Researcher: The target is a recombinase-like domain-containing protein from Streptomyces.

Target sequence: MTTDTWPYLDPHQSRHHEPTPYELKLARTLEEIFTRDGHDLADVVAGLNARQVHTPAGEPWTEETFRTEMHRLGA

Starting minibinder: MNMLERYAREVLEAESLERYKKNVLIAKFFAEGATDKELARIIERAARIIERGEASEETMREIKRELRRRLQ

Co-folded model of the target and the binder:
């Protein structure tokens, strides 16, 4: 079963041991972009949006939202 | 384990210079704003080496040594 909206991504800082499906898809897509397109911020944002890999809220990425999310995922 | 630490471990496990470089560049995105500042510094330095075209087996081994020390 899939929905247009994910259940809220829990903002709790208690991290599970395994990456989420979202995190895996994001990481795999970044690897592809780095191989094919480039690796600066603008290239990454464009590459994600072109592949329709969107934010958890279903929105296209911007440089600011991507930077914020990477900050969250690295914290 | 956060994504910075996850990708830093992927850097350690990379068996080729090509995979090492890719994993470092991905980890760099997670290093921005990271709370583990020492780990972030190692990754950022590794990324700079790659971006300057100076990555080699030797520099990879040096970076991996630092990562192993930091990650236990």
């Amino acid at each position: 079963m899939t929905t247009d909206t994910w259940p809220y991504l829990d903002p709790h800082q208690s991290r599970h041991h395994e990456p989420t499906p979202y995190e895996l898809k994001l990481a795999r897509t970044l690897e592809e972009i780095f191989t094919r397109d480039g690796h600066d911020l603008a290239d990454v944002v464009a590459g994600l949006n072109a592949r329709q890999v969107h934010t958890p809220a279903g929105e296209p990425w911007t440089e600011e939202t991507f930077r914020t999310e990477m900050h969250r995922l690295g914290a | 384990m956060n994504m910075l630490e996850r990708y830093a471990r992927e850097v350690l496990e990379a068996e080729s210079l090509e995979r090492y470089k890719k994993n470092v560049l991905i980890a760099k995105f997670f290093a921005e704003g990271a709370t583990d500042k020492e780990l972030a510094r190692i990754i950022e330095r590794a990324a700079r080496i790659i971006e300057r075209g100076e990555a080699s087996e030797e520099t990879m081994r040096e970076i991996k040594r630092e990562l192993r020390r930091r990650l236990q």

Modeller: Every structure and binding effect discussed here is computed rather than measured.

Researcher: Before I order N2Y with T35L, do they hurt binding?

Modeller: Yes, predicted binding suffers. Both are binder loop positions: N2 hydrogen-bonds to the backbone of target G74 and A75, which binder T35 only grazes. The variant has no reliable pose to show which change matters, and the starting design remains the parent.

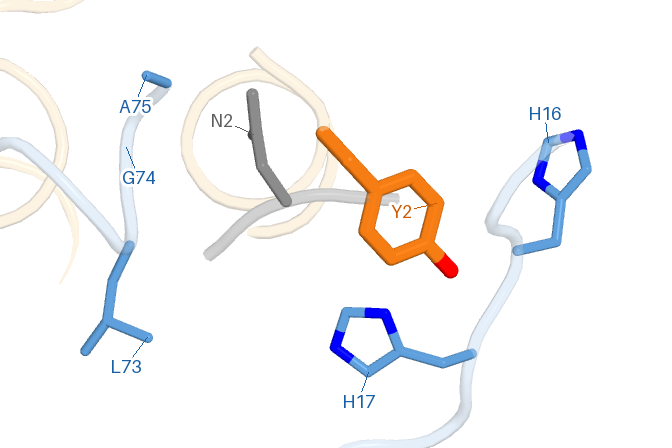
N2Y near target L73, G74 and A75, with the old side chain gray, the new one orange and target residues blue. Here and below, any dashes link polar atoms that lie close in one sampled model; the text goes by what most predictions agree on, which may be fewer bonds.

Researcher: Were the binder to carry N2M and I26Y, how would it fare?

Modeller: Likely worse than the parent, with no dependable pose. Methionine lacks N2's hydrogen-bonding amide, and tyrosine may crowd the spot where I26, in helix 2, meets target E31 and F34.

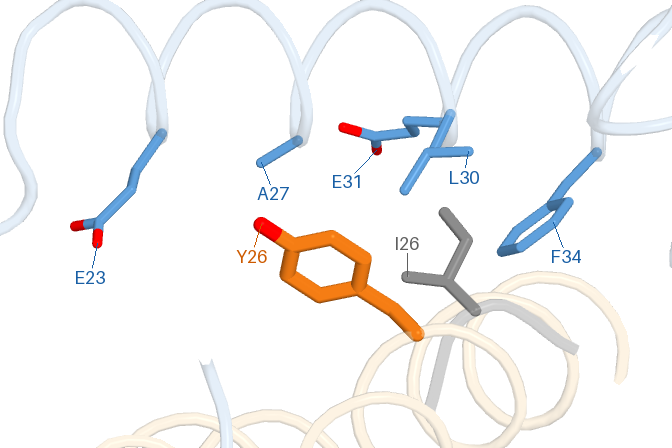
I26Y beside target L30, E31 and F34.

Researcher: Can you tell me whether R6P with Y7E damages the interface?

Modeller: Yes, binding likely suffers. In helix 1, R6 rests on target P19, while Y7 touches target A27 and hydrogen-bonds to E31. The new pose is uncertain, but proline could disrupt the helix and glutamate could repel target E31.

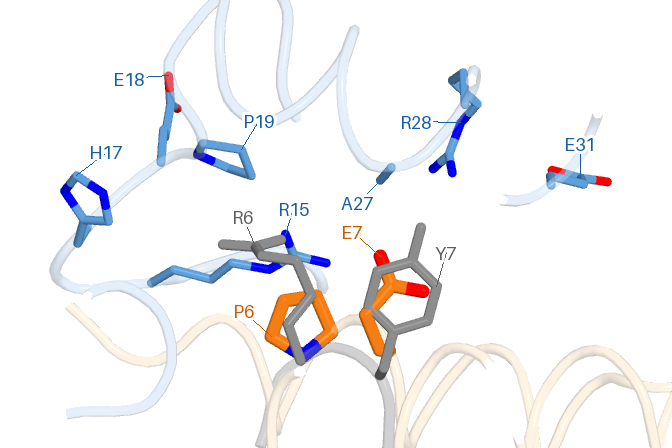
R6P and Y7E near target P19, A27 and E31.

Researcher: Give a verdict on N2S, R6Y and Y7W: tighter, looser or the same?

Modeller: Tighter, by prediction, and this becomes the parent. S2 and W7 give up their predecessors' hydrogen bonds, but Y6 lies against target P19, W7 covers target A27, and binder F30 now reaches target G74. Aromatic rings may suit these small nonpolar surfaces, though no single change can take the credit.

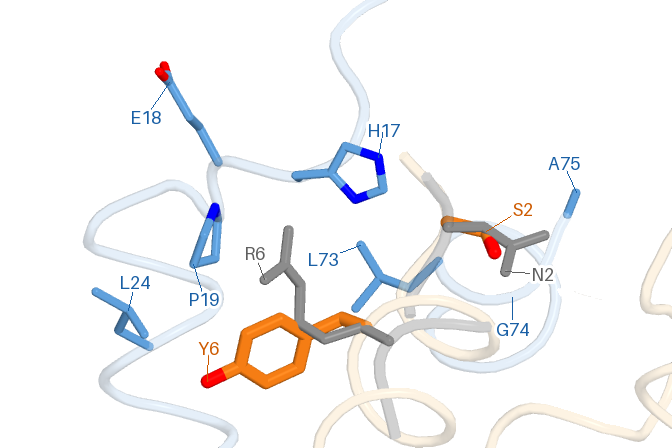
N2S and R6Y with target P19, L24, G74 and A75.

Researcher: Before S2W, F30L and G33Q go on the order sheet, do they hurt?

Modeller: Yes, predicted binding suffers badly, and no clear pose emerges. F30, in helix 2, nestles among target L30, M70, L73 and G74, a patch leucine may underfill. Binder S2 and G33 only skim the target, so added bulk there could also interfere.

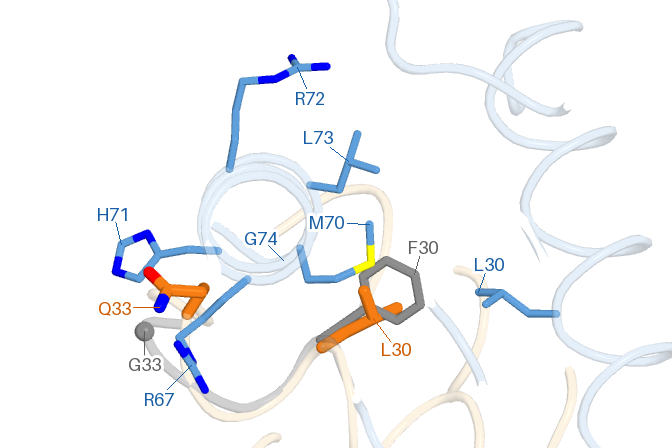
F30L and G33Q laid onto the parent's pose, near target L30, M70, H71 and L73.

Researcher: How would a binder carrying M1S, L4N and F29W fare?

Modeller: Likely worse. In helix 2, W29 keeps F29's contacts with target V44 and F66 and adds F34, L41 and M70. At the binder's N-terminus, S1 loses methionine's contact with target H17, while position 4 stays peripheral. Broader contact at one site does not ensure a better design.

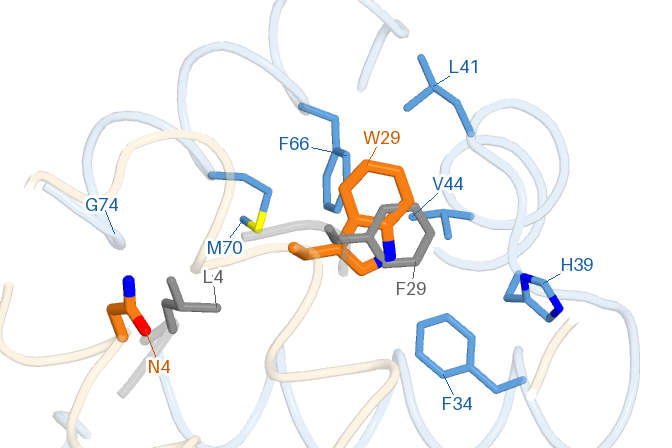
F29W and L4N with target F34, V44, F66 and G74.

Researcher: Does F29L alone damage the interface?

Modeller: No, it likely benefits binding, and it is carried forward. Leucine keeps target F66 and trades target V44 for L30 and F34. Its smaller, branched shape may fit this hydrophobic patch better than a ring.

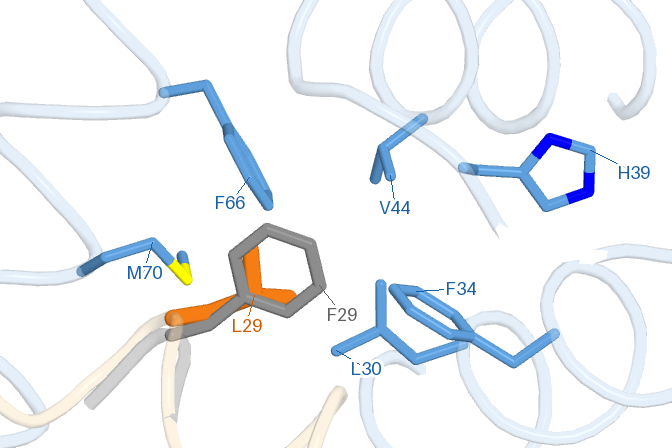
F29L among target L30, F34, V44 and F66.

Researcher: Your verdict on M1P: tighter, looser or the same?

Modeller: Looser, in the model. Binder M1 lies along target H16 and H17, whereas proline reaches only H17. Its rigid ring may adapt poorly to that target loop.

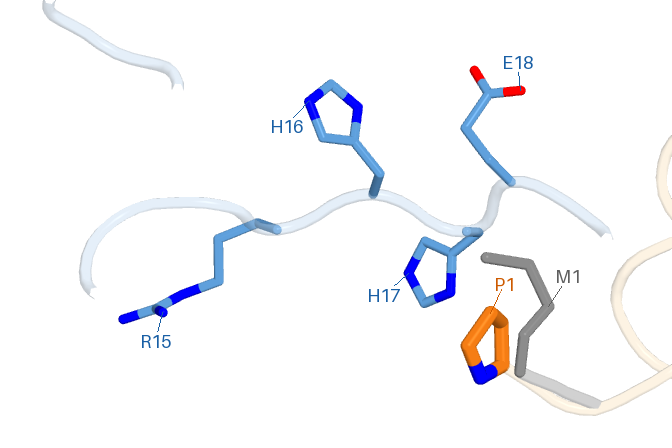
M1P beside target H16 and H17.

Researcher: Before I order M1R, Y6R and L29V, do they hurt binding?

Modeller: Yes, a large loss is predicted, without a trustworthy pose. Arginines replace M1, against target H16 and H17, and Y6, against target P19 and A27, putting charge where neutral side chains sit. Valine may also fall short of L29's target partners, L30, F34 and F66.

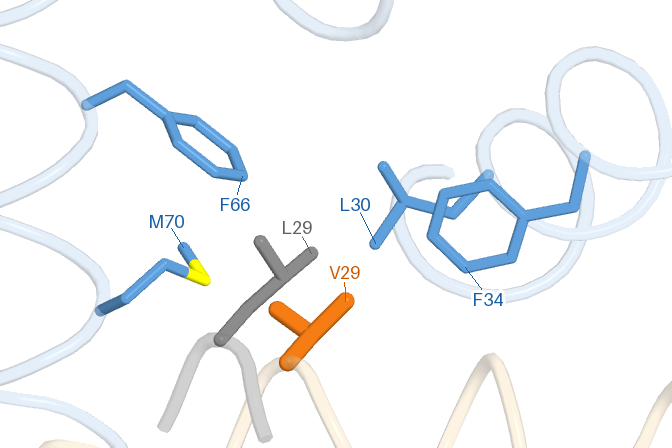
L29V with target L30, F34 and F66.

Researcher: Were the binder to carry M1H, how would it compare?

Modeller: Likely on par, so the parent stays. Histidine keeps target H17 and loses H16, just as proline does, so that lost contact alone cannot explain proline's result.

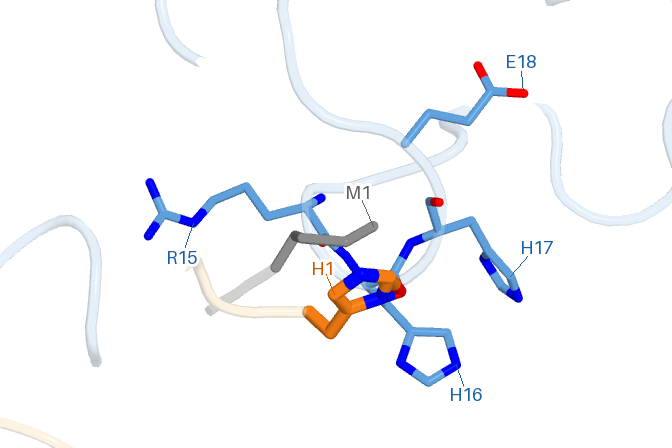
M1H beside target H16 and H17.

Researcher: Would M1W, E5Q and L29Q damage the interface?

Modeller: Yes, binding likely suffers greatly, and the pose is unresolved. Binder E5 has no lasting target contact, and W1 adds bulk where methionine meets the target histidines. Polar glutamine in L29's hydrophobic site is a plausible cause, but is not isolated.

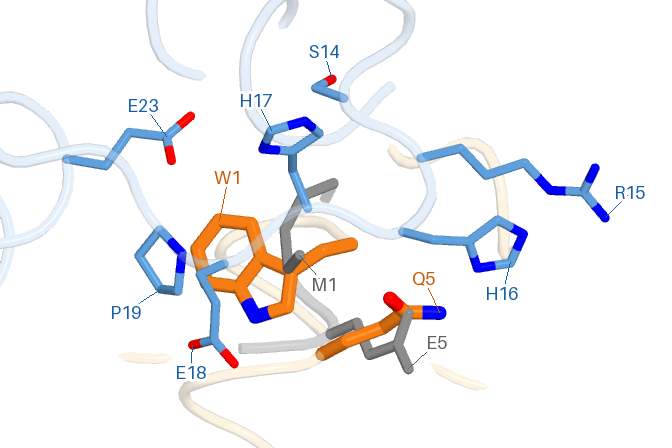
M1W and E5Q near target H16, H17 and P19.

Researcher: Tighter, looser or the same with F30I and A34N?

Modeller: Much looser, by prediction, with no credible pose. Isoleucine may not replace the F30 ring against target M70 and L73. Binder A34, in a loop brushing target G74 and A75, also grows, so either change could be responsible.

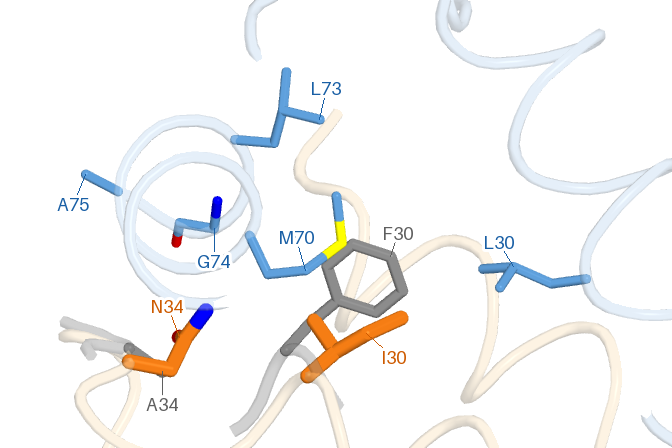
F30I and A34N with target M70, L73, G74 and A75.

Researcher: Before I add A34H to the order, does it hurt?

Modeller: Yes, predicted binding falls sharply. Alanine lightly touches target G74 and A75, and histidine makes no stable contact. So small a contact loss does not explain so large a drop.

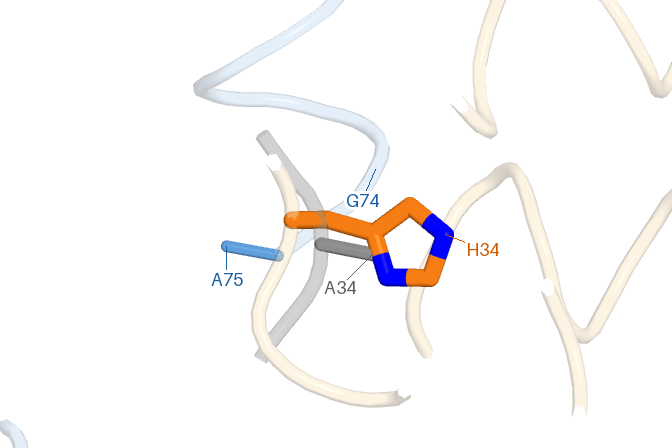
A34H near target G74 and A75.

Researcher: How would the binder fare with E10R and K22I?

Modeller: Likely far better, and this is the new parent. In helix 2, K22 touches target F34 and forms a salt bridge with target E31, while I22 instead rests on target T35. Binder position 10, in helix 1, has no steady contact either way. Nonpolar packing or a more favorable charge near this acidic target might help, but the contacts do not settle it.

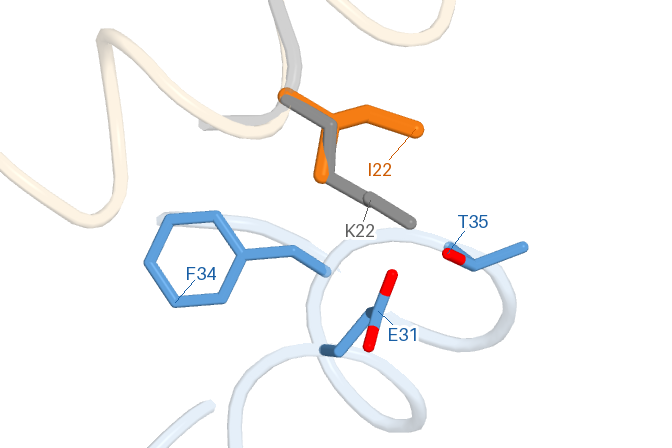
K22I beside target E31, F34 and T35.

Researcher: Can you tell me whether I26W damages the interface?

Modeller: Yes, binding likely suffers severely. I26 fits against target L30, E31 and F34, whereas the tryptophan variant finds no convincing pose. The indole is probably too large for that space.

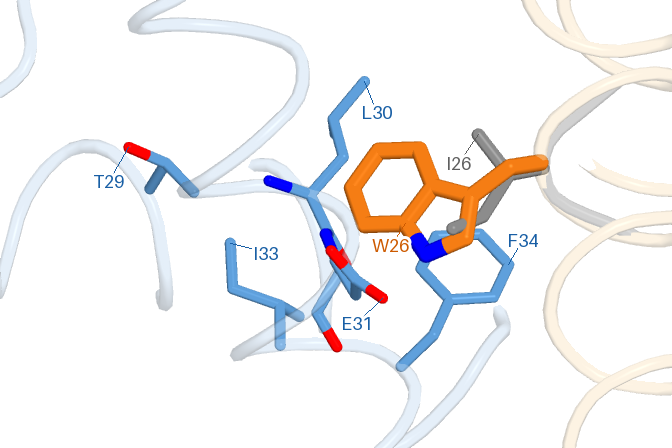
I26W laid onto the parent's pose, against target L30, E31 and F34.

Researcher: What is the verdict on L25V, I26Y and E32L?

Modeller: Much looser in the model, and the binder sits differently. Along helix 2, position 25 moves from target F34 and H39 to L30 and E31, and position 32 from target H71 to H39 and D40. Y26 leaves target F34 and hydrogen-bonds to the backbone of target E23. These new contacts seem to reflect a displaced helix rather than a better fit.

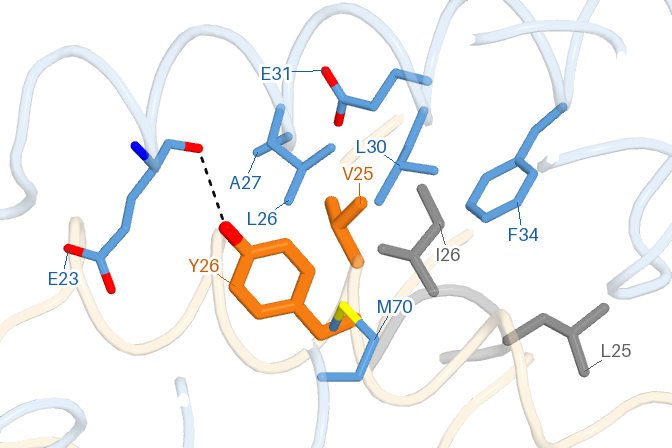
I26Y and L25V with target E23, L30, E31 and F34.

Researcher: Before I order the reversion W7Y, does it hurt?

Modeller: Yes, predicted binding drops steeply. Tyrosine keeps target A27 and regains the hydrogen bond to target E31, but binder Y6 loses target A27 and binder F30 loses target L30. Tryptophan may support the surrounding packing in a way that outweighs the bond.

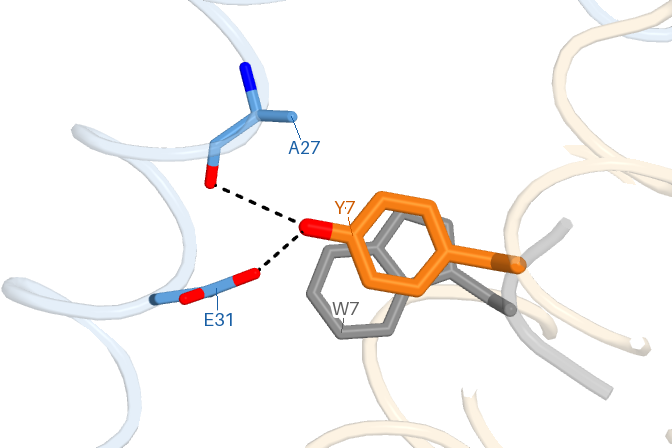
W7Y beside target A27 and E31.

Researcher: Were the binder to carry I26A, how would it fare?

Modeller: Likely far worse. Alanine retains target F34 but no longer reaches target L30 or E31, probably leaving a gap in the interface.

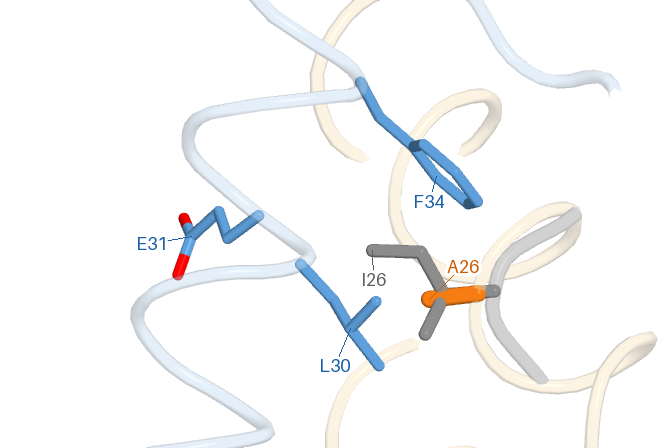
I26A with target L30, E31 and F34.

Researcher: Which design is best overall?

Modeller: The one carrying N2S, R6Y, Y7W, E10R, K22I and F29L. It is predicted to bind far better than the start, with a confidently modelled interface.

Final sequence: MSMLEYWARRVLEAESLERYKINVLIAKLFAEGATDKELARIIERAARIIERGEASEETMREIKRELRRRLQ

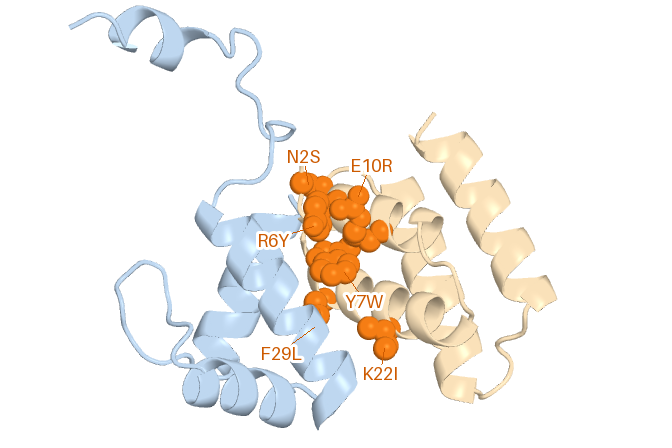
The final complex, with the target pale blue, the binder pale orange and side chains that differ from the start as orange spheres.

Researcher: What does this target want from a binder?

Modeller: The predictions favor well-fitted hydrophobic side chains on helix 2, covering target L30, F34, F66, M70 and L73. Binder position 26 favors isoleucine, with alanine apparently too small and tryptophan too large, and position 29 prefers leucine to phenylalanine. Binder L25 and F30 look worth keeping, though they are only replaced alongside other changes.

On helix 1, the predictions favor tryptophan over tyrosine at position 7, against target A27, with Y6 on target P19 and M3 on target E23 and L73. Binder R10 and I22 are favored as a pair, and in the final model binder R19 forms the salt bridge to target E31. Binder position 1 accepts methionine or histidine.

They argue against proline at binder position 1 and histidine at 34 and, less directly, against proline within helix 1 or a polar residue at 29. Fit appears to matter more here than preserving every hydrogen bond or adding bulk.